Reading an antibody interface with an XRE family regulator

The target is a bacterial XRE family transcriptional regulator: MLDNKISVYRAEKKMTQQELADAVGVSRQTILSIEKNRYNPSLILAIKIAKAVDKPIMDVFDYKEE

The starting binder is an antibody Fv: VH: QVQLQQSGAELVKPGASVKLSCKASGYTFTKDEIHWVKQRPGQGLEWIGEIDPFAGTANYNQIFEGKATLTVDKSSTTAYLQLSSLTSEDSAVYYCARVLSLVPSADYWGQGTSVTVSS VL: DIVMTQSPSSLTVTAGEKVTMTCKSSQSLYLKELKKNLLTWYQQIPGQPPKLLIYWASKRYSGVPDRFTGSGSGTDFTLTISSVQAEDLAVYYCQNVLQYPLTFGVGTKLELK

In silico complex, binder last:
């Protein structure tokens, strides 16, 4: 199970979903789907998102098996 | 409960094509990647490639480019592996597996589909 | 391609013995951004699909007994079974999950006397 705090950290930087999407090279729908826990990003995309919101990747994403 | 149900054994002739299926259930199909792995009799595992069911995009081990084609059907939550121009080297068990992208590791595997290519 | 070299190719041991097997990668599997080694161990019991055993080089997957220990970093990795049991008879594979293609080692076969 993978949870994320993208919406929280994106809002702290005053970024829209579209602005984050542009920064990491995906569609806004992709960012929305990740934020809503409908899609788990690839490792490369997860690294790009964490860099864009200026947080360590394991602060942005929280992985739990159960 | 996560389950990957693979299609039944195939006996095919050299030069033919075959399309293997992997039906996913128990989770949101578009959420995680499906990987495909080949295992020849008495031999180890070979990574064929992966497909992202959300985007429909695939990445291949270069030794399988031109041999393998990965697709998905979101409406039936099914992943497919198509093998073309079959030779005896393609005789193997083929596994599908779910991979959690950020880990990444295959936590659920299908039961395997045996393909036998005989003249 | 990252080459994964497993040794030994096979081991024959008595139940209760400690078993150590190695996996060496031709390039470092350490990912700085994640602070993890992207090396996965699988167990394959004869006639069954592989099962996830250890991820991030040292993290046991849910339900894996604590007699299984993954260790190592960079290019050198070890799987240890502290007291081998009959159900541990399998082939053990390591896999590079850092870089395409996601290559496997050839496996180490564990047998009981």
């Amino acid at each position: 199970m993978l949870d994320n705090k993208i919406s929280v950290y994106r809002a702290e930087k005053k970024m829209t979903q579209q602005e984050l999407a542009d920064a990491v090279g995906v569609s806004r729908q992709t960012i929305l789907s990740i934020e809503k826990n409908r899609y788990n990003p690839s490792l490369i995309l997860a690294i790009k998102i964490a860099k864009a919101v200026d947080k360590p990747i394991m602060d942005v994403f929280d992985y739990k098996e159960e | 409960q996560v389950q990957l149900q693979q299609s039944g054994a195939e006996l095919v002739k050299p030069g033919a094509s075959v399309k293997l299926s992997c039906k996913a259930s128990g989770y949101t199909f578009t959420k995680d990647e499906i990987h495909w792995v080949k295992q020849r009799p008495g031999q180890g595992l070979e990574w064929i490639g992966e497909i992202d069911p959300f985007a429909g995009t695939a990445n291949y081990n270069q030794i399988f480019e031109g041999k393998a084609t990965l697709t998905v059907d979101k409406s039936s939550t099914t992943a497919y592996l198509q093998l073309s121009s079959l030779t005896s080297e393609d005789s193997a068990v083929y596994y599908c597996a779910r991979v959690l992208s950020l880990v990444p590791s295959a936590d659920y595997w299908g039961q395997g589909t045996s393909v036998t290519v005989s003249s | 391609d990252i080459v994964m070299t497993q040794s030994p190719s096979s081991l024959t041991v008595t139940a209760g013995e400690k078993v150590t097997m190695t996996c060496k990668s031709s390039q470092s599997l350490y990912l700085k951004e994640l602070k993890k080694n992207l090396l996965t161990w699988y167990q394959q019991i004869p006639g069954q699909p592989p099962k996830l055993l250890i991820y991030w080089a040292s993290k046991r997957y849910s339900g894996v007994p604590d007699r299984f220990t993954g260790s190592g970093s960079g290019t050198d990795f070890t799987l240890t079974i502290s007291s081998v049991q009959a159900e541990d008879l399998a082939v053990y594979y390591c896999q590079n999950v850092l870089q395409y293609p996601l290559t496997f080692g050839v496996g180490t076969k564990l047998e009981l006397k």

Binder residues carry H: for the heavy chain or L: for the light, numbered sequentially along each; unprefixed residues are the target's. The heavy chain meets a loop around Tyr39 and Asn40, while CDR-H3 reaches a hydrophobic patch including Leu2, Leu43, Ile57 and Phe61. The light chain borders that patch and extends to Lys51, Tyr63 and Glu65. All structures and outcomes here are computed, not measured, and may be mistaken.

What does L:S62T do in CDR-L2, where the serine's backbone hydrogen-bonds to Glu65? The modelled interaction is essentially unchanged, so the start remains the running best. Threonine keeps that bond and adds another to Glu65, perhaps worth little because water competes for it.

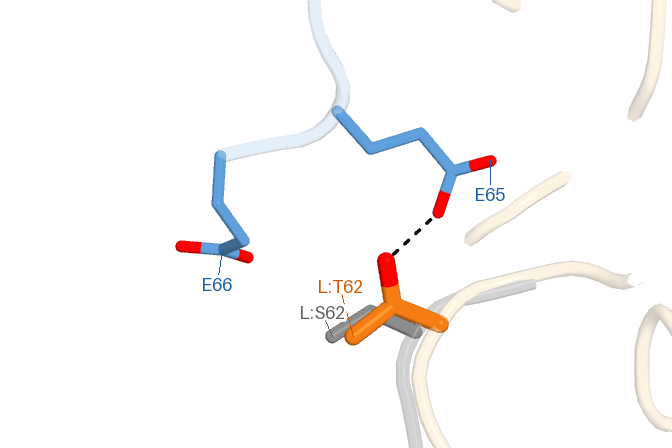
L:S62T beside Glu65 and Glu66, with the old side chain gray, the new one orange and target residues blue, as in all close-ups. Only one of the repeated predictions is pictured each time, with dashes for its possible hydrogen bonds; only those that persist from model to model count as bonds in the text.

L:Trp56, also in CDR-L2, rests against Tyr63. How does L:W56E fare? It is predicted to destabilize the complex greatly and is dropped. No reliable pose emerges, but replacing a broad aromatic face with a charge probably deprives Tyr63 of important support.

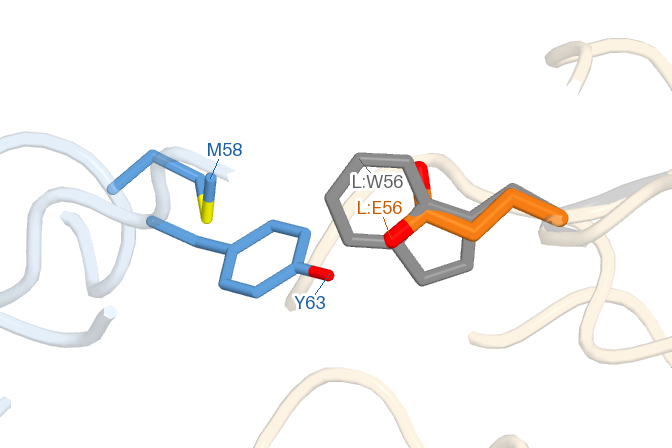
L:W56E laid onto the earlier design's pose, with Met58 and Tyr63.

In CDR-H1, H:Lys31 lies along Asn37 through Asn40, hydrogen-bonding to the backbone at both ends, while L:Tyr61 in CDR-L2 touches Glu65. What follows from H:K31L/L:Y61S? The score is about level, and neither mutation is kept. Leucine loses the Asn37 bond but retains the backbone pairing with Asn40, serine hydrogen-bonds to Glu65, and H:Leu100 gains contact with Asn40. Losses and gains may cancel.

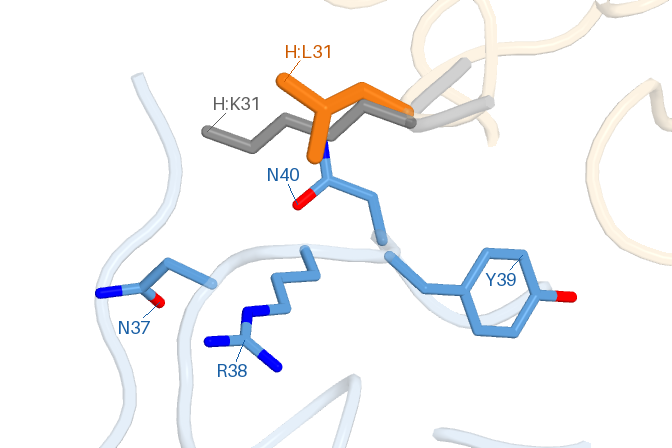
H:K31L with Asn37, Arg38, Tyr39 and Asn40.

H:Ala55 in CDR-H2 has no consistent contact with the target. What happens with H:A55H? The modelled interface improves, making this mutant the running best. Histidine hydrogen-bonds to Thr30 and leans on Tyr39. Its polar ring apparently bridges a gap that alanine is too short to cross.

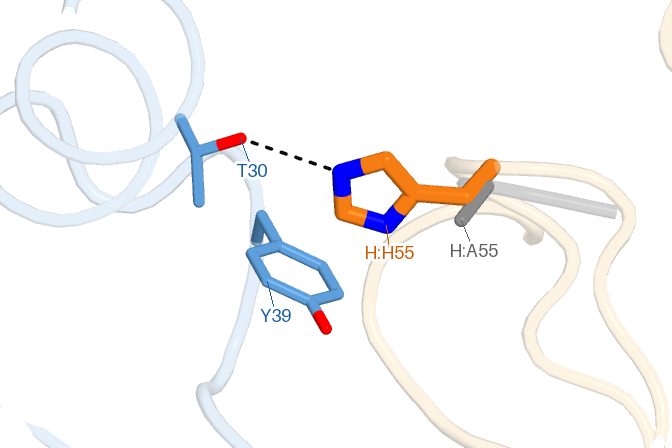
H:A55H with Thr30 and Tyr39.

H:Leu102 in CDR-H3 touches Leu2, Leu43 and Phe61, and the framework residue L:Tyr55 contacts Tyr63 and Glu65, hydrogen-bonding to the latter. Where does H:L102I/L:Y55E lead? This mutant is far inferior by the score and is discarded. Its pose is uncertain. Glutamate may repel Glu65, and isoleucine's early branch may fit the patch poorly, but the two effects cannot be separated.

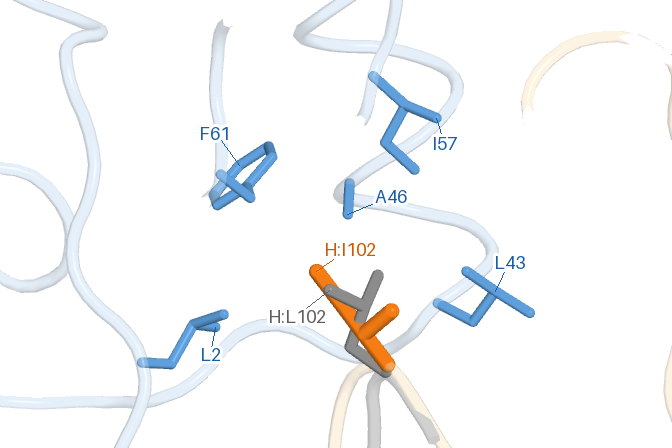
H:L102I with Leu2, Leu43, Ala46, Ile57 and Phe61.

What about H:D32P/L:Y61S, given that the CDR-H1 aspartate hydrogen-bonds to Asn40 and the tyrosine touches Glu65? The modelled interaction gets weaker, and the pair is set aside. Both new residues only graze those partners, although H:Thr30 gains a bond to the Arg38 backbone and H:Leu102 reaches Ala46. L:Y61S was tolerated in another pairing, so suspicion falls on proline, which lacks aspartate's carboxylate and constrains the loop.

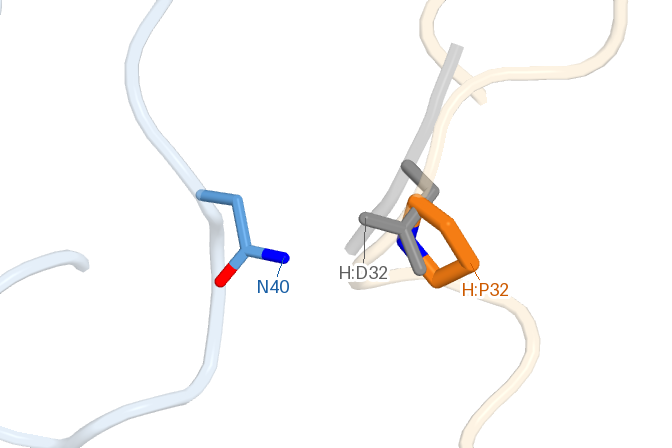
H:D32P with Asn40.

L:Leu34 in CDR-L1 covers Ile57 and Met58, while L:Tyr55 still meets Tyr63 and Glu65. How does L:L34V/L:Y55R compare? The modelled interface deteriorates, leaving the running best in place. Arginine forms a salt bridge with Glu65 and a hydrogen bond to Tyr63, but valine misses Met58 and L:Trp56 loses Tyr63. The lost packing plausibly outweighs the new charge pair, though neither mutation is tested alone.

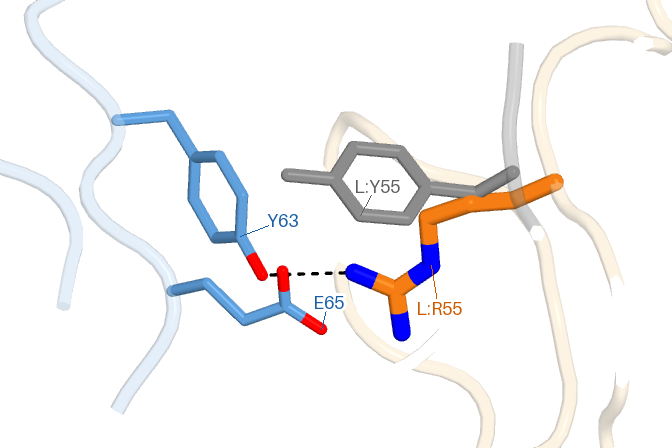
L:Y55R with Tyr63 and Glu65.

L:Glu33 in CDR-L1 touches Ile47 and forms a salt bridge with Lys51. What is the effect of L:E33I? It is predicted to destabilize the complex and is not retained. Isoleucine contacts both residues, but presumably makes a poor neighbour for lysine's charged tip.

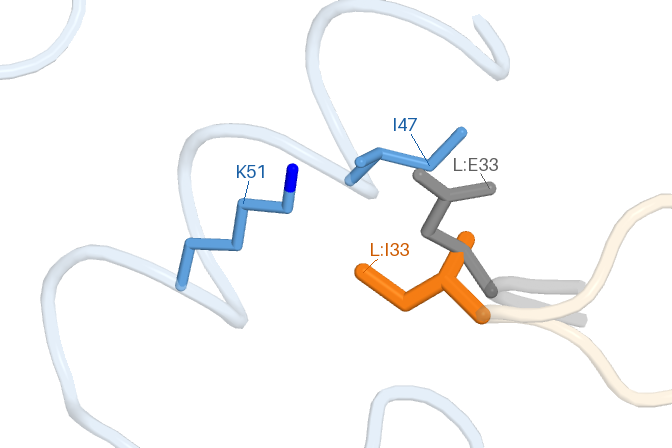
L:E33I with Ile47 and Lys51.

H:Ser101 in CDR-H3 now only brushes Pro41, Ser42 and Leu43, and L:Ser62 has its backbone bond to Glu65. What comes of H:S101A/L:S62R? The modelled interaction gets stronger, and both mutations enter the running best. Alanine settles against Ser42, and H:Leu100 contacts Asn40. Arginine keeps the Glu65 bond, lies along Glu65 and Glu66, and hydrogen-bonds to the Glu66 backbone. Either a snugger CDR-H3 or a positive charge near the acidic tail could be responsible.

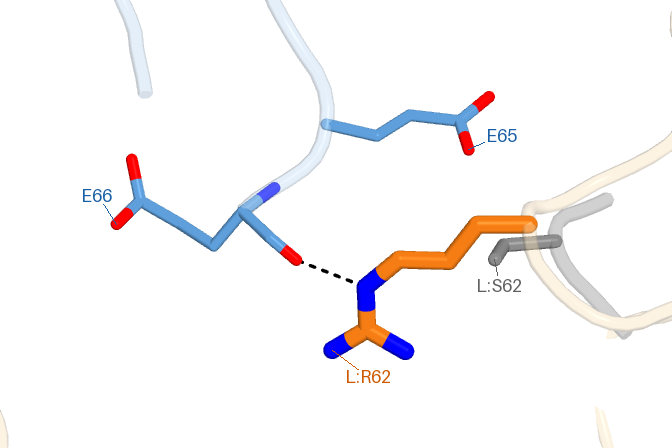
L:S62R with Glu65 and Glu66.

How does L:E33Q/L:R62S perform, changing the partner of Ile47 and Lys51 together with that of Glu65 and Glu66? The score barely moves, so the running best stands. Glutamine keeps Ile47 without the salt bridge, and serine keeps Glu65 without Glu66. Neither lost contact seems essential. Isoleucine's cost at L:33 may therefore reflect its nonpolar, branched shape more than the missing charge.

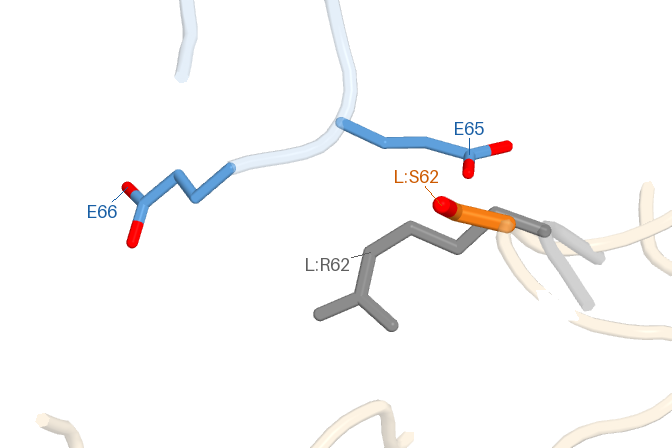
L:R62S with Glu65 and Glu66.

H:Val103 in CDR-H3 sits against Tyr63. What does H:V103E bring? The mutant is inferior by the score and goes no further. Glutamate finds no lasting partner. H:Ala101 trades Ser42 for Leu2, Asn40 and Tyr63, H:Leu100 loses Asn40, and H:Leu102 loses Ile57. A charge here seems to unsettle the loop's fit.

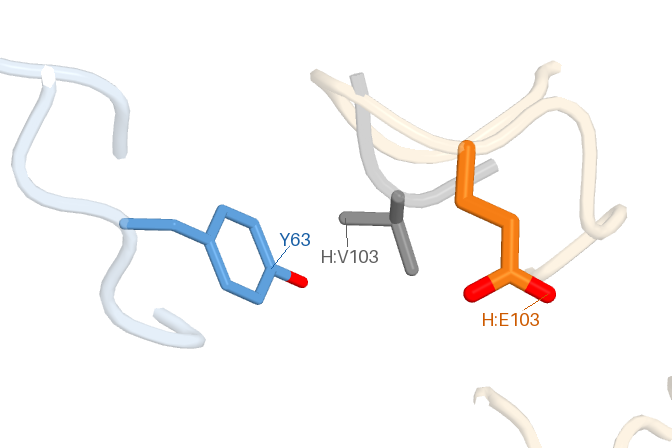
H:V103E with Tyr63.

How does the site respond to H:K31W, where lysine touches Asn37 and Arg38 and bonds to the backbones of Asn37 and Asn40? The modelled interface deteriorates sharply, and lysine stays. Tryptophan keeps those bonds and reaches Met1, and H:Thr30 bonds to the Arg38 backbone. However, packing is lost between H:Asp52 and Tyr39, H:Leu100 and Asn40, and H:Ala101 and Ser42. Since leucine was tolerated in a double mutant, bulk is a likelier cause than lost charge.

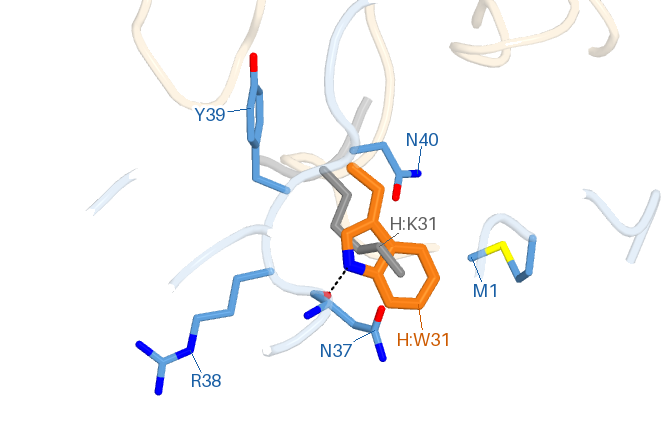
H:K31W with Met1, Asn37, Arg38, Tyr39 and Asn40.

H:Leu100 in CDR-H3 contacts Leu2, Asn40 and Tyr63. What does H:L100F change? The predicted stability is much the same, and the mutation is not adopted. Phenylalanine touches the same residues, while H:Ala101 loses Ser42 and H:Leu102 loses Ile57. The ring apparently fits without reaching anything new.

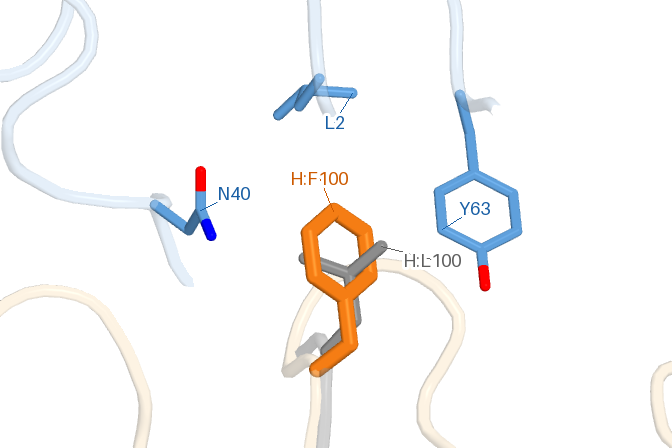
H:L100F with Leu2, Asn40 and Tyr63.

With H:His55 against Tyr39 and L:Arg62 along Glu65 and Glu66, what results from H:H55A/L:R62S? The modelled interaction gets weaker, so both residues stay. Alanine loses touch with the target, serine gives up Glu66, and H:Lys31 no longer packs against Asn37. Histidine's removal probably matters more, since it helped alone and L:R62S was tolerated earlier.

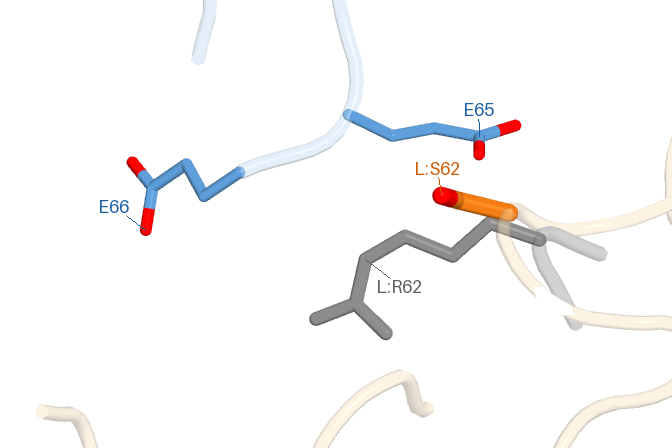
The L:R62S part of this mutant, with Glu65 and Glu66.

H:Leu102 now touches Leu2, Leu43 and Ile57. How does H:L102F fare? It is predicted to stabilize the complex and becomes the running best. Phenylalanine keeps those partners and adds Ala46, Met58, Phe61 and Tyr63. H:Ala101 gains a backbone-to-backbone hydrogen bond with Leu43, though H:Lys31 loses its packing with Asn37. The ring likely fills hydrophobic space that leucine leaves open.

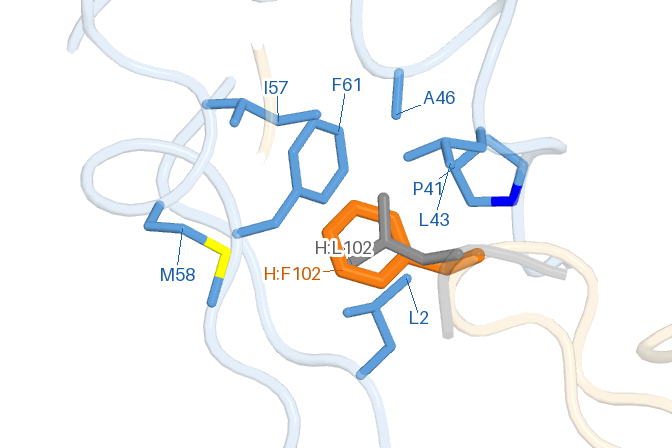
H:L102F with Leu2, Pro41, Leu43, Ala46, Ile57, Met58 and Phe61.

The overall best carries H:A55H/H:S101A/H:L102F/L:S62R and is far superior to the start by the score, with a confidently predicted interface: VH: QVQLQQSGAELVKPGASVKLSCKASGYTFTKDEIHWVKQRPGQGLEWIGEIDPFHGTANYNQIFEGKATLTVDKSSTTAYLQLSSLTSEDSAVYYCARVLAFVPSADYWGQGTSVTVSS VL: DIVMTQSPSSLTVTAGEKVTMTCKSSQSLYLKELKKNLLTWYQQIPGQPPKLLIYWASKRYRGVPDRFTGSGSGTDFTLTISSVQAEDLAVYYCQNVLQYPLTFGVGTKLELK

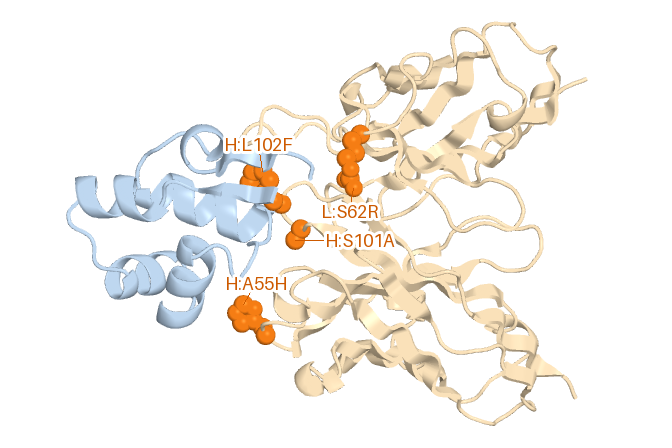
The final complex, with the target pale blue, the binder pale orange and side chains that differ from the start as orange spheres.

The predictions favor phenylalanine at H:102 to fill the hydrophobic patch, with Tyr63 supported by tryptophan at L:56, valine at H:103 and leucine or phenylalanine at H:100. Around Tyr39 and Asn40, they favor histidine at H:55 and a slender side chain at H:31, while L:33 suits a polar residue facing Lys51. Paired mutations give less certain support to aspartate at H:32, alanine at H:101, leucine at L:34 and tyrosine at L:55. L:62 accepts serine, threonine or arginine, its backbone holding Glu65 throughout.

The predictions argue against glutamate at L:56 or H:103, tryptophan at H:31, isoleucine at L:33 and, more tentatively, proline at H:32. Added bulk appears to pay where it reaches uncovered target surface without disturbing neighbouring contacts.